Mutating an antibody Fv against an Orientia tsutsugamushi repeat protein

The target was a tetratricopeptide repeat family protein from Orientia tsutsugamushi, possibly a single domain of it. All structures and binding effects here were computed, not measured, and may be mistaken.

Target sequence: MRLGYIQEAIENYDIAIRYRPNYSEAYYNKGFTLAFLGQLQKAIEHFDLAIKYDPNDATAYCNKGYVLSMLKRYSEAIESCNLAIKYNLNCAEAYYRRGIIFEKLGKHQDAIKNYDIAININLILLKIILKKEYH

Starting Fv: VH: DVQLQESGPGLVKPSQSLSLTCSVTGYSLNIFALRNWIRQFPGNKLEWMGYIFANGVKAYNPSLKNRVSITRDTSKNQFFLKLNSVTAEDTARYYCTRWVGDDDYWGQGTLVTVSA VL: DIVMTQSQKFMSTSVGDRVSITCKASQNIKDYLAWYQQKPGQSPKLLIYSASTRNTGVPDRFTGSGSGTDFTLTINNMKSEDLADYFCQQSKTLPPTFGAGTKLELK

Modelled complex:
């Protein structure tokens, strides 16, 4: 393992899970870190546990979809992105991920449509943030 | 090929904030990558400033005494450094880096001078 | 913080020589040590990680050894393109820390 401090982060997530076995955020963060380490199937398993304990968290579905795409499981990846969008209609990341999957499938027009949706969501959100800061 | 490019003002006045952008050429290859800021002082000393994962998990060097903030923007494939209350001692070449699997990517670095 | 010490700031060598650069950690870092090469005007380039594993594309004349607190980067059959600054870095605990560097020069 190249990064000892990343291994320590995983050990801390495991401690948090021992004390609180339904701690969705700890499962999610461990899943993300496992994906960084290239342990993709274990990452999916921990994202599934995060979803079990917080089934409305669009981010876990989105990142699961990306890991599935890395494994070339494209049908399952699209389904996971669709669930991310279901639980957050403004989840620009999920549209961006689905666009990447369509691009890998050679469906370039579908990819462009998804990229455009993601860009438009981000522009709308930025306008809202700037408006709030002036008030 | 993946490349990183730092950008931002090369001259910053004391007591102000230093703000830099790291842009990845092309698309991000892996959102799970560890993203870092590292600086190199005159005399070649290297200092790790902090990292960010795309999930928002961050860590900072305690030597920066909470002056540092690292953020990201996945829509533009960028991540950012902000360093508050700068002094001449913050004059350095600032690198952004991205670690993916066994691959270690560094930008070319940007020189930031803190001077009145 | 873990202090990384490279006791030789400069080393003079000749093409074809065997060169050894040392690095000492202020506490046990197991094998969580990396070696970086930096040529003038360039960013650091990862040579060795996990104390002894060569990064992709690094010539096998570069070898890393050691564990715990004492580490060595060895360059066999020194070439002119190997003239650079060399840094060790620990990655066992936060913050990761670098040695001050060793500059390799021709005699």
């Amino acid at each position: 393992m190249r990064l000892g401090y990343i291994q320590e982060a995983i050990e801390n997530y495991d401690i948090a899970i021992r004390y609180r076995p339904n701690y969705s955020e700890a499962y999610y963060n461990k899943g993300f870190t496992l994906a960084f380490l290239g342990q993709l199937q274990k990452a999916i398993e921990h994202f599934d546990l995060a979803i079990k304990y917080d089934p409305n968290d669009a981010t876990a579905y989105c990142n699961k979809g990306y890991v599935l795409s890395m494994l070339k499981r494209y049908s399952e990846a699209i389904e996971s992105c669709n669930l991310a969008i279901k639980y957050n209609l403004n989840c620009a990341e999920a549209y961006y991920r689905r666009g990447i999957i369509f691009e890998k499938l050679g469906k370039h027009q579908d990819a462009i449509k998804n990229y455009d949706i993601a860009i438009n969501i981000n522009l709308i959100l930025l306008k809202i943030i700037l408006k709030k800061e002036y008030h | 090929d993946v490349q990183l490019q730092e950008s931002g003002p090369g001259l910053v006045k004391p007591s102000q904030s230093l703000s830099l952008t790291c842009s990845v050429t092309g698309y991000s290859l892996n959102i799970f990558a560890l993203r870092n800021w590292i600086r190199q002082f005159p005399g070649n000393k290297l200092e790790w400033m902090g990292y960010i994962f795309a999930n928002g998990v961050k860590a900072y060097n305690p030597s920066l005494k909470n002056r540092v903030s690292i953020t990201r923007d996945t829509s533009k494939n960028q991540f950012f450094l902000k360093l508050n209350s700068v002094t001449a001692e913050d004059t350095a070449r600032y690198y952004c880096t991205r670690w993916v699997g066994d691959d270690d990517y560094w930008g070319q670095g940007t020189l930031v001078t803190v001077s009145a | 913080d873990i202090v990384m010490t490279q006791s030789q700031k400069f080393m003079s060598t000749s093409v074809g020589d065997r060169v050894s650069i040392t690095c000492k950690a202020s506490q046990n870092i197991k094998d969580y040590l990396a070696w970086y090469q930096q040529k003038p005007g360039q960013s650091p380039k990862l040579l060795i990680y996990s104390a002894s594993t060569r990064n992709t594309g690094v010539p096998d004349r570069f070898t890393g050894s050691g564990s715990g607190t004492d580490f060595t980067l060895t360059i066999n059959n020194m070439k002119s393109e190997d003239l650079a600054d060399y840094f060790c870095q620990q990655s066992k605990t936060l913050p990761p820390t670098f040695g001050a560097g060793t500059k390799l020069e021709l005699k």

Residues are numbered sequentially along each chain, and antibody residues are labelled VH or VL.

The starting design held two regions of the target. VH CDR-H1 and CDR-H2 lay across its helices, with VH F32 nestled among target F32, A35, F36, N63, Y66, V67 and M70. VL met the target's N-terminus, where VL S91 and VL K92 made backbone hydrogen bonds to target G4 and Y5. Each round was compared with the parent, the best design up to that point.

Round 1. VH F32Y made the modelled interaction much weaker. The tyrosine kept the phenylalanine's neighbours and formed hydrogen bonds with target N63, while VL K92 gained a salt bridge to target E8. These contacts do not explain the loss, though a hydroxyl may be costly to accommodate in such a nonpolar site. The starting design remained the parent.

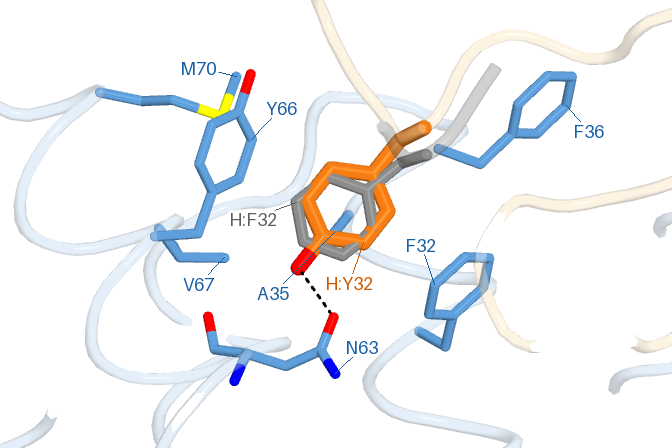
VH F32Y, with the old side chain in gray, the new one in orange, and target residues including F32, F36, N63 and Y66 in blue. Each close-up shows one of several predicted models, with close polar atoms joined by dashes; the discussion ignores those that don't recur across predictions.

Round 2. VH V100L with VL S91A improved predicted binding. The leucine in CDR-H3 reached target F36, whereas the valine had made no lasting contact. The alanine gave up the serine's links to target R2 and Y5 but kept its contact with L3 and backbone bond to G4. Added hydrophobic contact may have outweighed those losses, but neither mutation was tested alone. Both were carried forward.

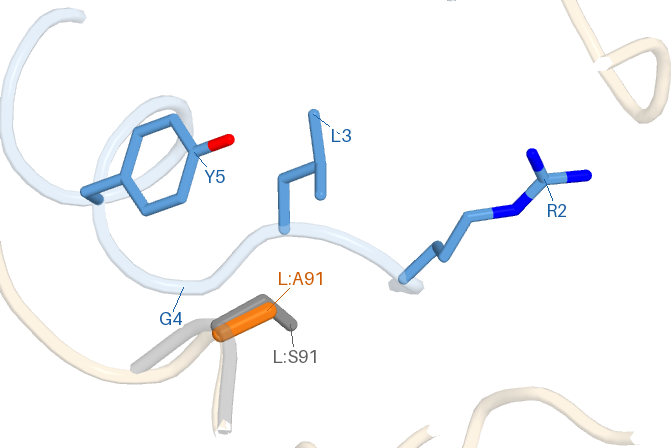
VL S91A beside target R2, L3, G4 and Y5.

Round 3. VH F53L, VH N55A and VL Y32F together were strongly disfavored by the calculation. In the parent, VH F53 lay against target I6, F32 and F36, VH N55 hydrogen-bonded to target N29, and VL Y32 covered the target's N-terminus. The mutant could not be placed reliably. Trimming all of these side chains at once may have removed too much support, and the set was dropped.

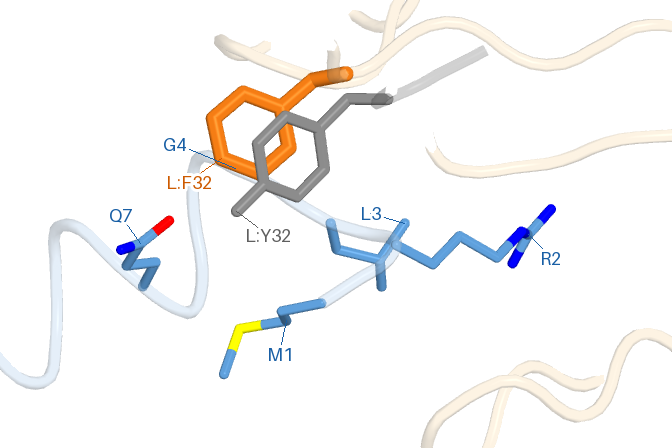
VL Y32F with target M1, R2, L3, G4 and Q7.

Round 4. VH I31L left predicted binding essentially unchanged. The leucine still met target Y66, adding a backbone hydrogen bond to it and a contact with target F32. VH D104 also regained a salt bridge to target R2. The extra contacts brought no clear advantage, so the isoleucine stayed.

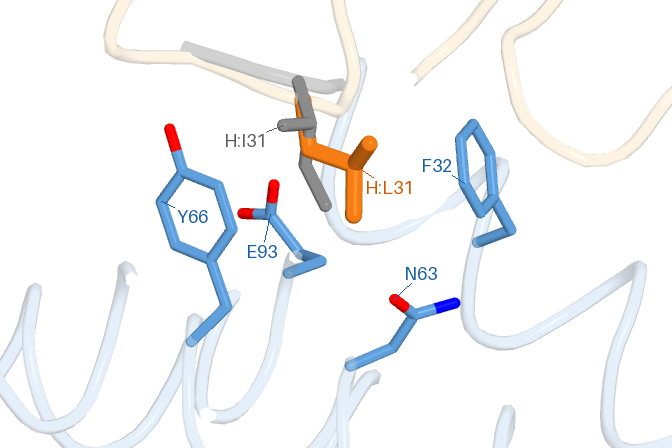
VH I31L among target F32, N63, Y66 and E93.

Round 5. With VH N30M, the modelled interface deteriorated. The asparagine in CDR-H1 had rested against target Y66, but the methionine only grazed Y66 and M70. Nearby, VH F32 lost contact with target F36 and M70, suggesting that the loop sat less snugly. The parent was kept.

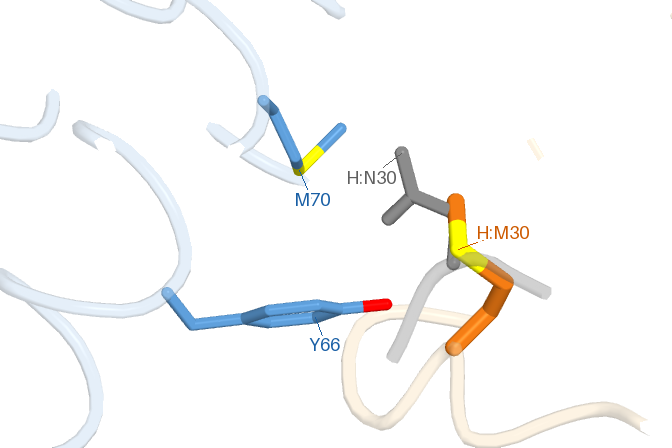
VH N30M near target Y66 and M70.

Round 6. VH W99Q made the modelled interaction stronger. The tryptophan in CDR-H3 had pressed against target R2 and L3, whereas the glutamine merely brushed those residues, Y5 and F36. Meanwhile, VH L34 gained contact with target I6. Removing the bulky ring may have let neighbouring residues settle closer. This design became the parent.

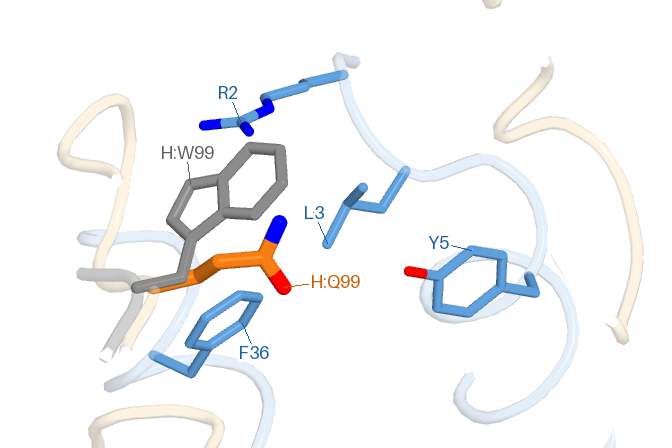
VH W99Q with target R2, L3, Y5 and F36.

Round 7. VH A54L made no real difference to predicted binding. Alanine and leucine alike only skimmed target F32 from CDR-H2, so the larger side chain apparently found nothing more to cover. The alanine was retained.

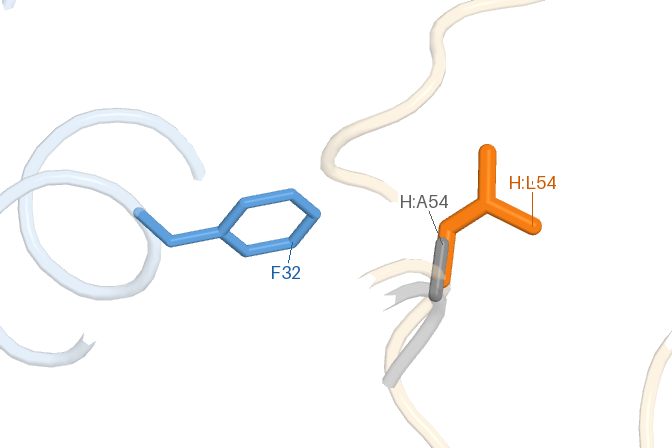
VH A54L next to target F32.

Round 8. VH I31V with VH N55R left the modelled interaction about as strong as before. The valine kept the contact with target Y66. The arginine traded the asparagine's hydrogen bond to target N29 and contact with F32 for salt bridges to the acidic E25 and D57. Elsewhere, VH F53 reached target T33, but VH F32 lost target M70 and VH L34 lost target I6. Gains and losses may have cancelled, and neither mutation was kept.

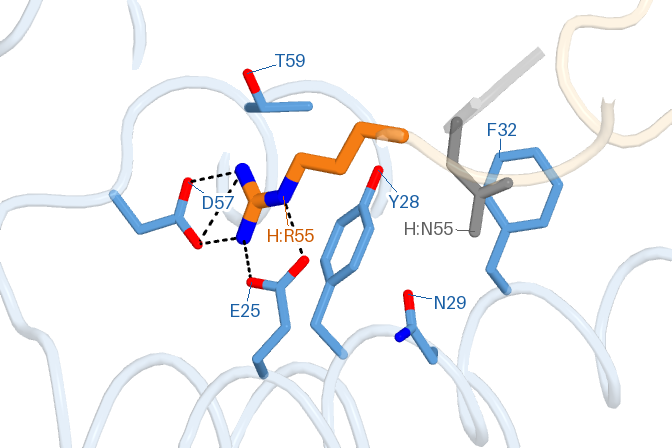
VH N55R with target E25, Y28, N29, F32 and D57.

Round 9. VL A91F, VL T93G and VL L94K, all in CDR-L3, sharply reduced predicted binding. The phenylalanine added contacts with target M1 and Y5, the glycine stayed marginal, and the lysine took the leucine's place against target Y5. The contacts offer no clear explanation, although crowding, a looser loop or a charge beside the aromatic ring could each have contributed. The parent stood.

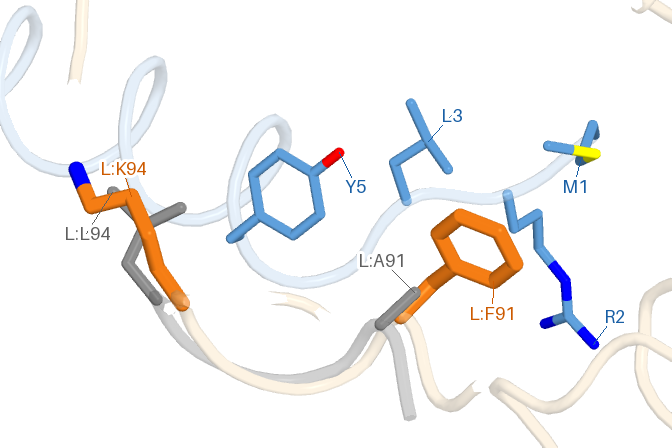
VL A91F and VL L94K with target M1, R2, L3 and Y5.

Round 10. The calculation strongly disfavored VH F32L with VH Y51F. The leucine still touched target F32, A35 and Y66 but no longer reached N63, V67 or M70, probably underfilling the site. Without its hydroxyl, VH residue 51 kept target Y5 but lost I6, which VH L34 also lost. The blame could not be divided, and both mutations were discarded.

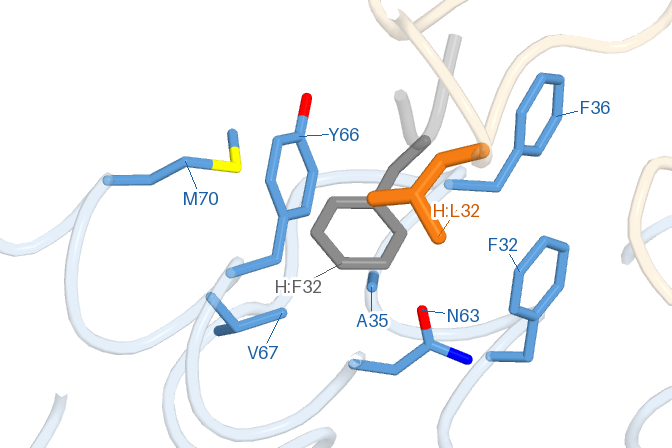
VH F32L amid target F32, A35, F36, N63, Y66, V67 and M70.

Round 11. VH N30M, now on the parent carrying VH Q99, again weakened the modelled interaction. The asparagine had lightly touched target Y66 and M70, while the methionine found no stable partner. VH Q99 gained target F36, but VH L34 lost target I6 and VH N55 lost target Y28. The methionine seemed to unsettle the fit without adding anything, and was not kept.

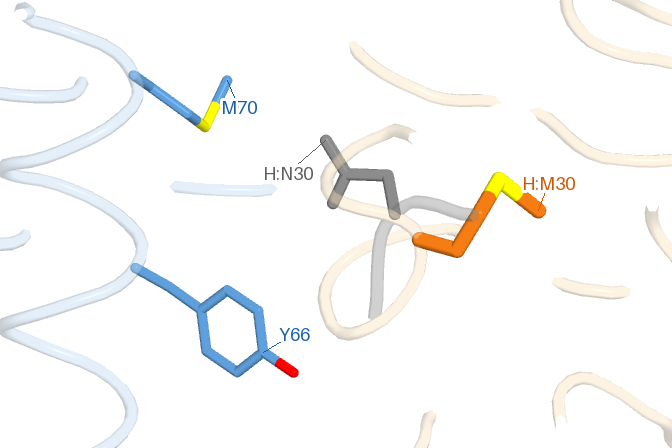
VH N30M with target Y66 and M70.

Round 12. Under VH N30R, VH L34D and VL L94M, the modelled interface deteriorated badly. No dependable binding position emerged, so the new contacts could not be read. A plausible cause was the aspartate, which put a charge where leucine had met the nonpolar target I6 and F36. The other mutations, near target Y66 and Y5 respectively, could also have mattered. None was retained.

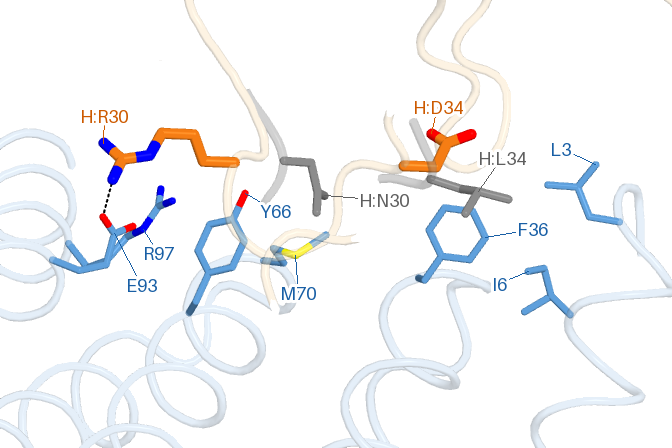
VH L34D and VH N30R with target residues including I6, F36, Y66 and M70.

Round 13. VH N30M, VH R35W and VH N55R together greatly improved predicted binding. This time the methionine lay against target C62 and C91, a suitably nonpolar setting, and its backbone hydrogen-bonded to target N63. VH I31 gained target C62 and N63, and VH S28 reached target E93, although VH F32 lost target M70. The arginine formed a salt bridge with target D57 and lay along E25 and Y28.

VH residue 35 had no steady contact with the target before or after. Since the methionine had been disfavored alone and the arginine had appeared in a neutral pair, the tryptophan may have helped by reshaping CDR-H1 from within, but no variant isolated it. All three entered the parent.

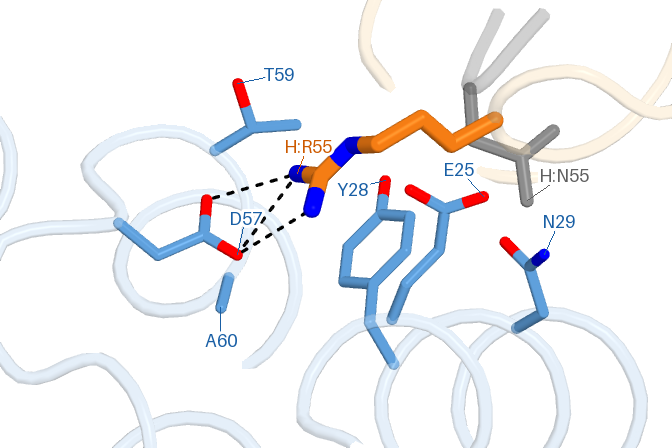
VH N55R with target E25, Y28, N29 and D57, the old binder being overlaid on the new pose.

Round 14. VH Y27S, VH L34V and VL Y49M made the modelled interaction far weaker. The serine was peripheral, like the tyrosine it replaced. The valine still met target I6 and F36, and the new VL methionine leaned on target R2. However, VH M30 lost target C62 and its backbone bond to N63, suggesting that CDR-H1 had shifted. The parent was unchanged.

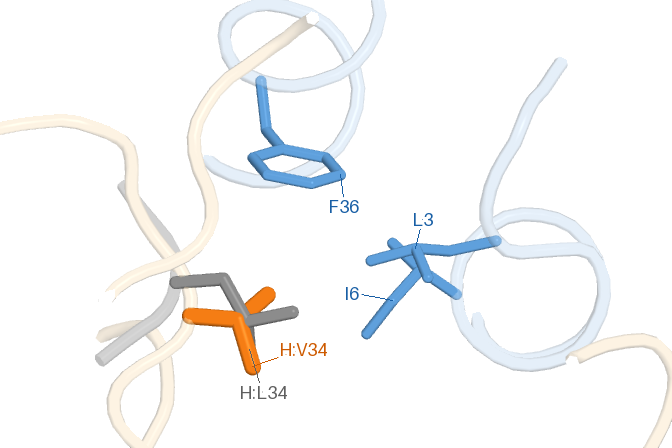
VH L34V with target L3, I6 and F36.

Round 15. Predicted binding fell steeply with VH A33S, VH G101L and VL Y49S. The VH serine only grazed target F36, the leucine gained target L37, and the VL serine touched target R2. VH M30 again lost its links to target C62 and N63, which the new contacts apparently could not offset. Both this round and the previous one replaced VL Y49, so its ring may have mattered structurally despite little target contact. These mutations were dropped.

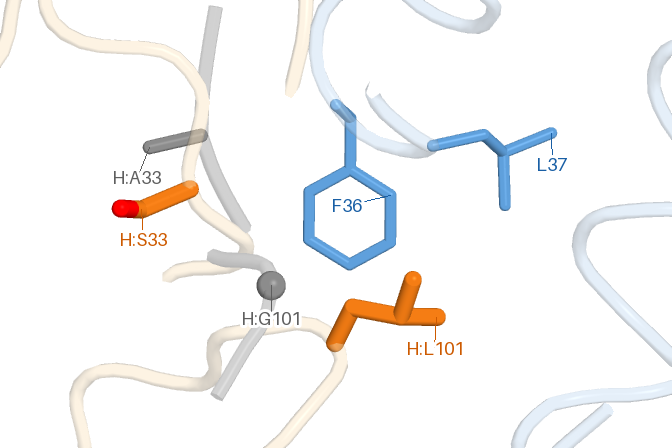
VH G101L and VH A33S near target F36 and L37.

The best design was that of round 13, with predicted binding far better than at the start and a confidently modelled interface. It carried VH N30M, R35W, N55R, W99Q and V100L, plus VL S91A.

Final Fv: VH: DVQLQESGPGLVKPSQSLSLTCSVTGYSLMIFALWNWIRQFPGNKLEWMGYIFARGVKAYNPSLKNRVSITRDTSKNQFFLKLNSVTAEDTARYYCTRQLGDDDYWGQGTLVTVSA VL: DIVMTQSQKFMSTSVGDRVSITCKASQNIKDYLAWYQQKPGQSPKLLIYSASTRNTGVPDRFTGSGSGTDFTLTINNMKSEDLADYFCQQAKTLPPTFGAGTKLELK

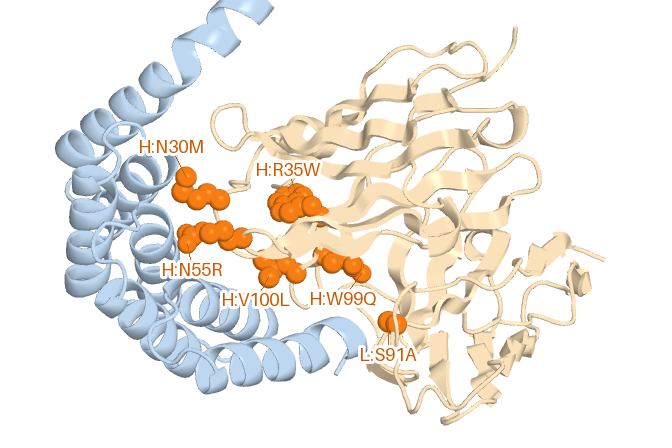
The final complex, with the target in pale blue, the binder in pale orange, and side chains that differ from the start as orange spheres.

For this target, the predictions favor nonpolar coverage of the helical face. Phenylalanine at VH 32 sits among target F32, A35, Y66 and V67, while VH L34, F53 and L100 gather around target F36. They favor methionine at VH 30 by target C62 and C91, and arginine at VH 55 by target D57, though the gain appeared only together with VH W35. At the target's N-terminus, they favor glutamine over tryptophan at VH 99, and the best design has a small residue at VL 91, backbone bonds to target G4 and Y5, and VL L94 against Y5.

The predictions argue against tyrosine at VH 32 and against VH N30M alone. Less certainly, because the mutations came in groups, they discourage shrinking VH F32, VH F53 or VL Y49, enlarging VL 91, and placing charges at VH 34 or VL 94.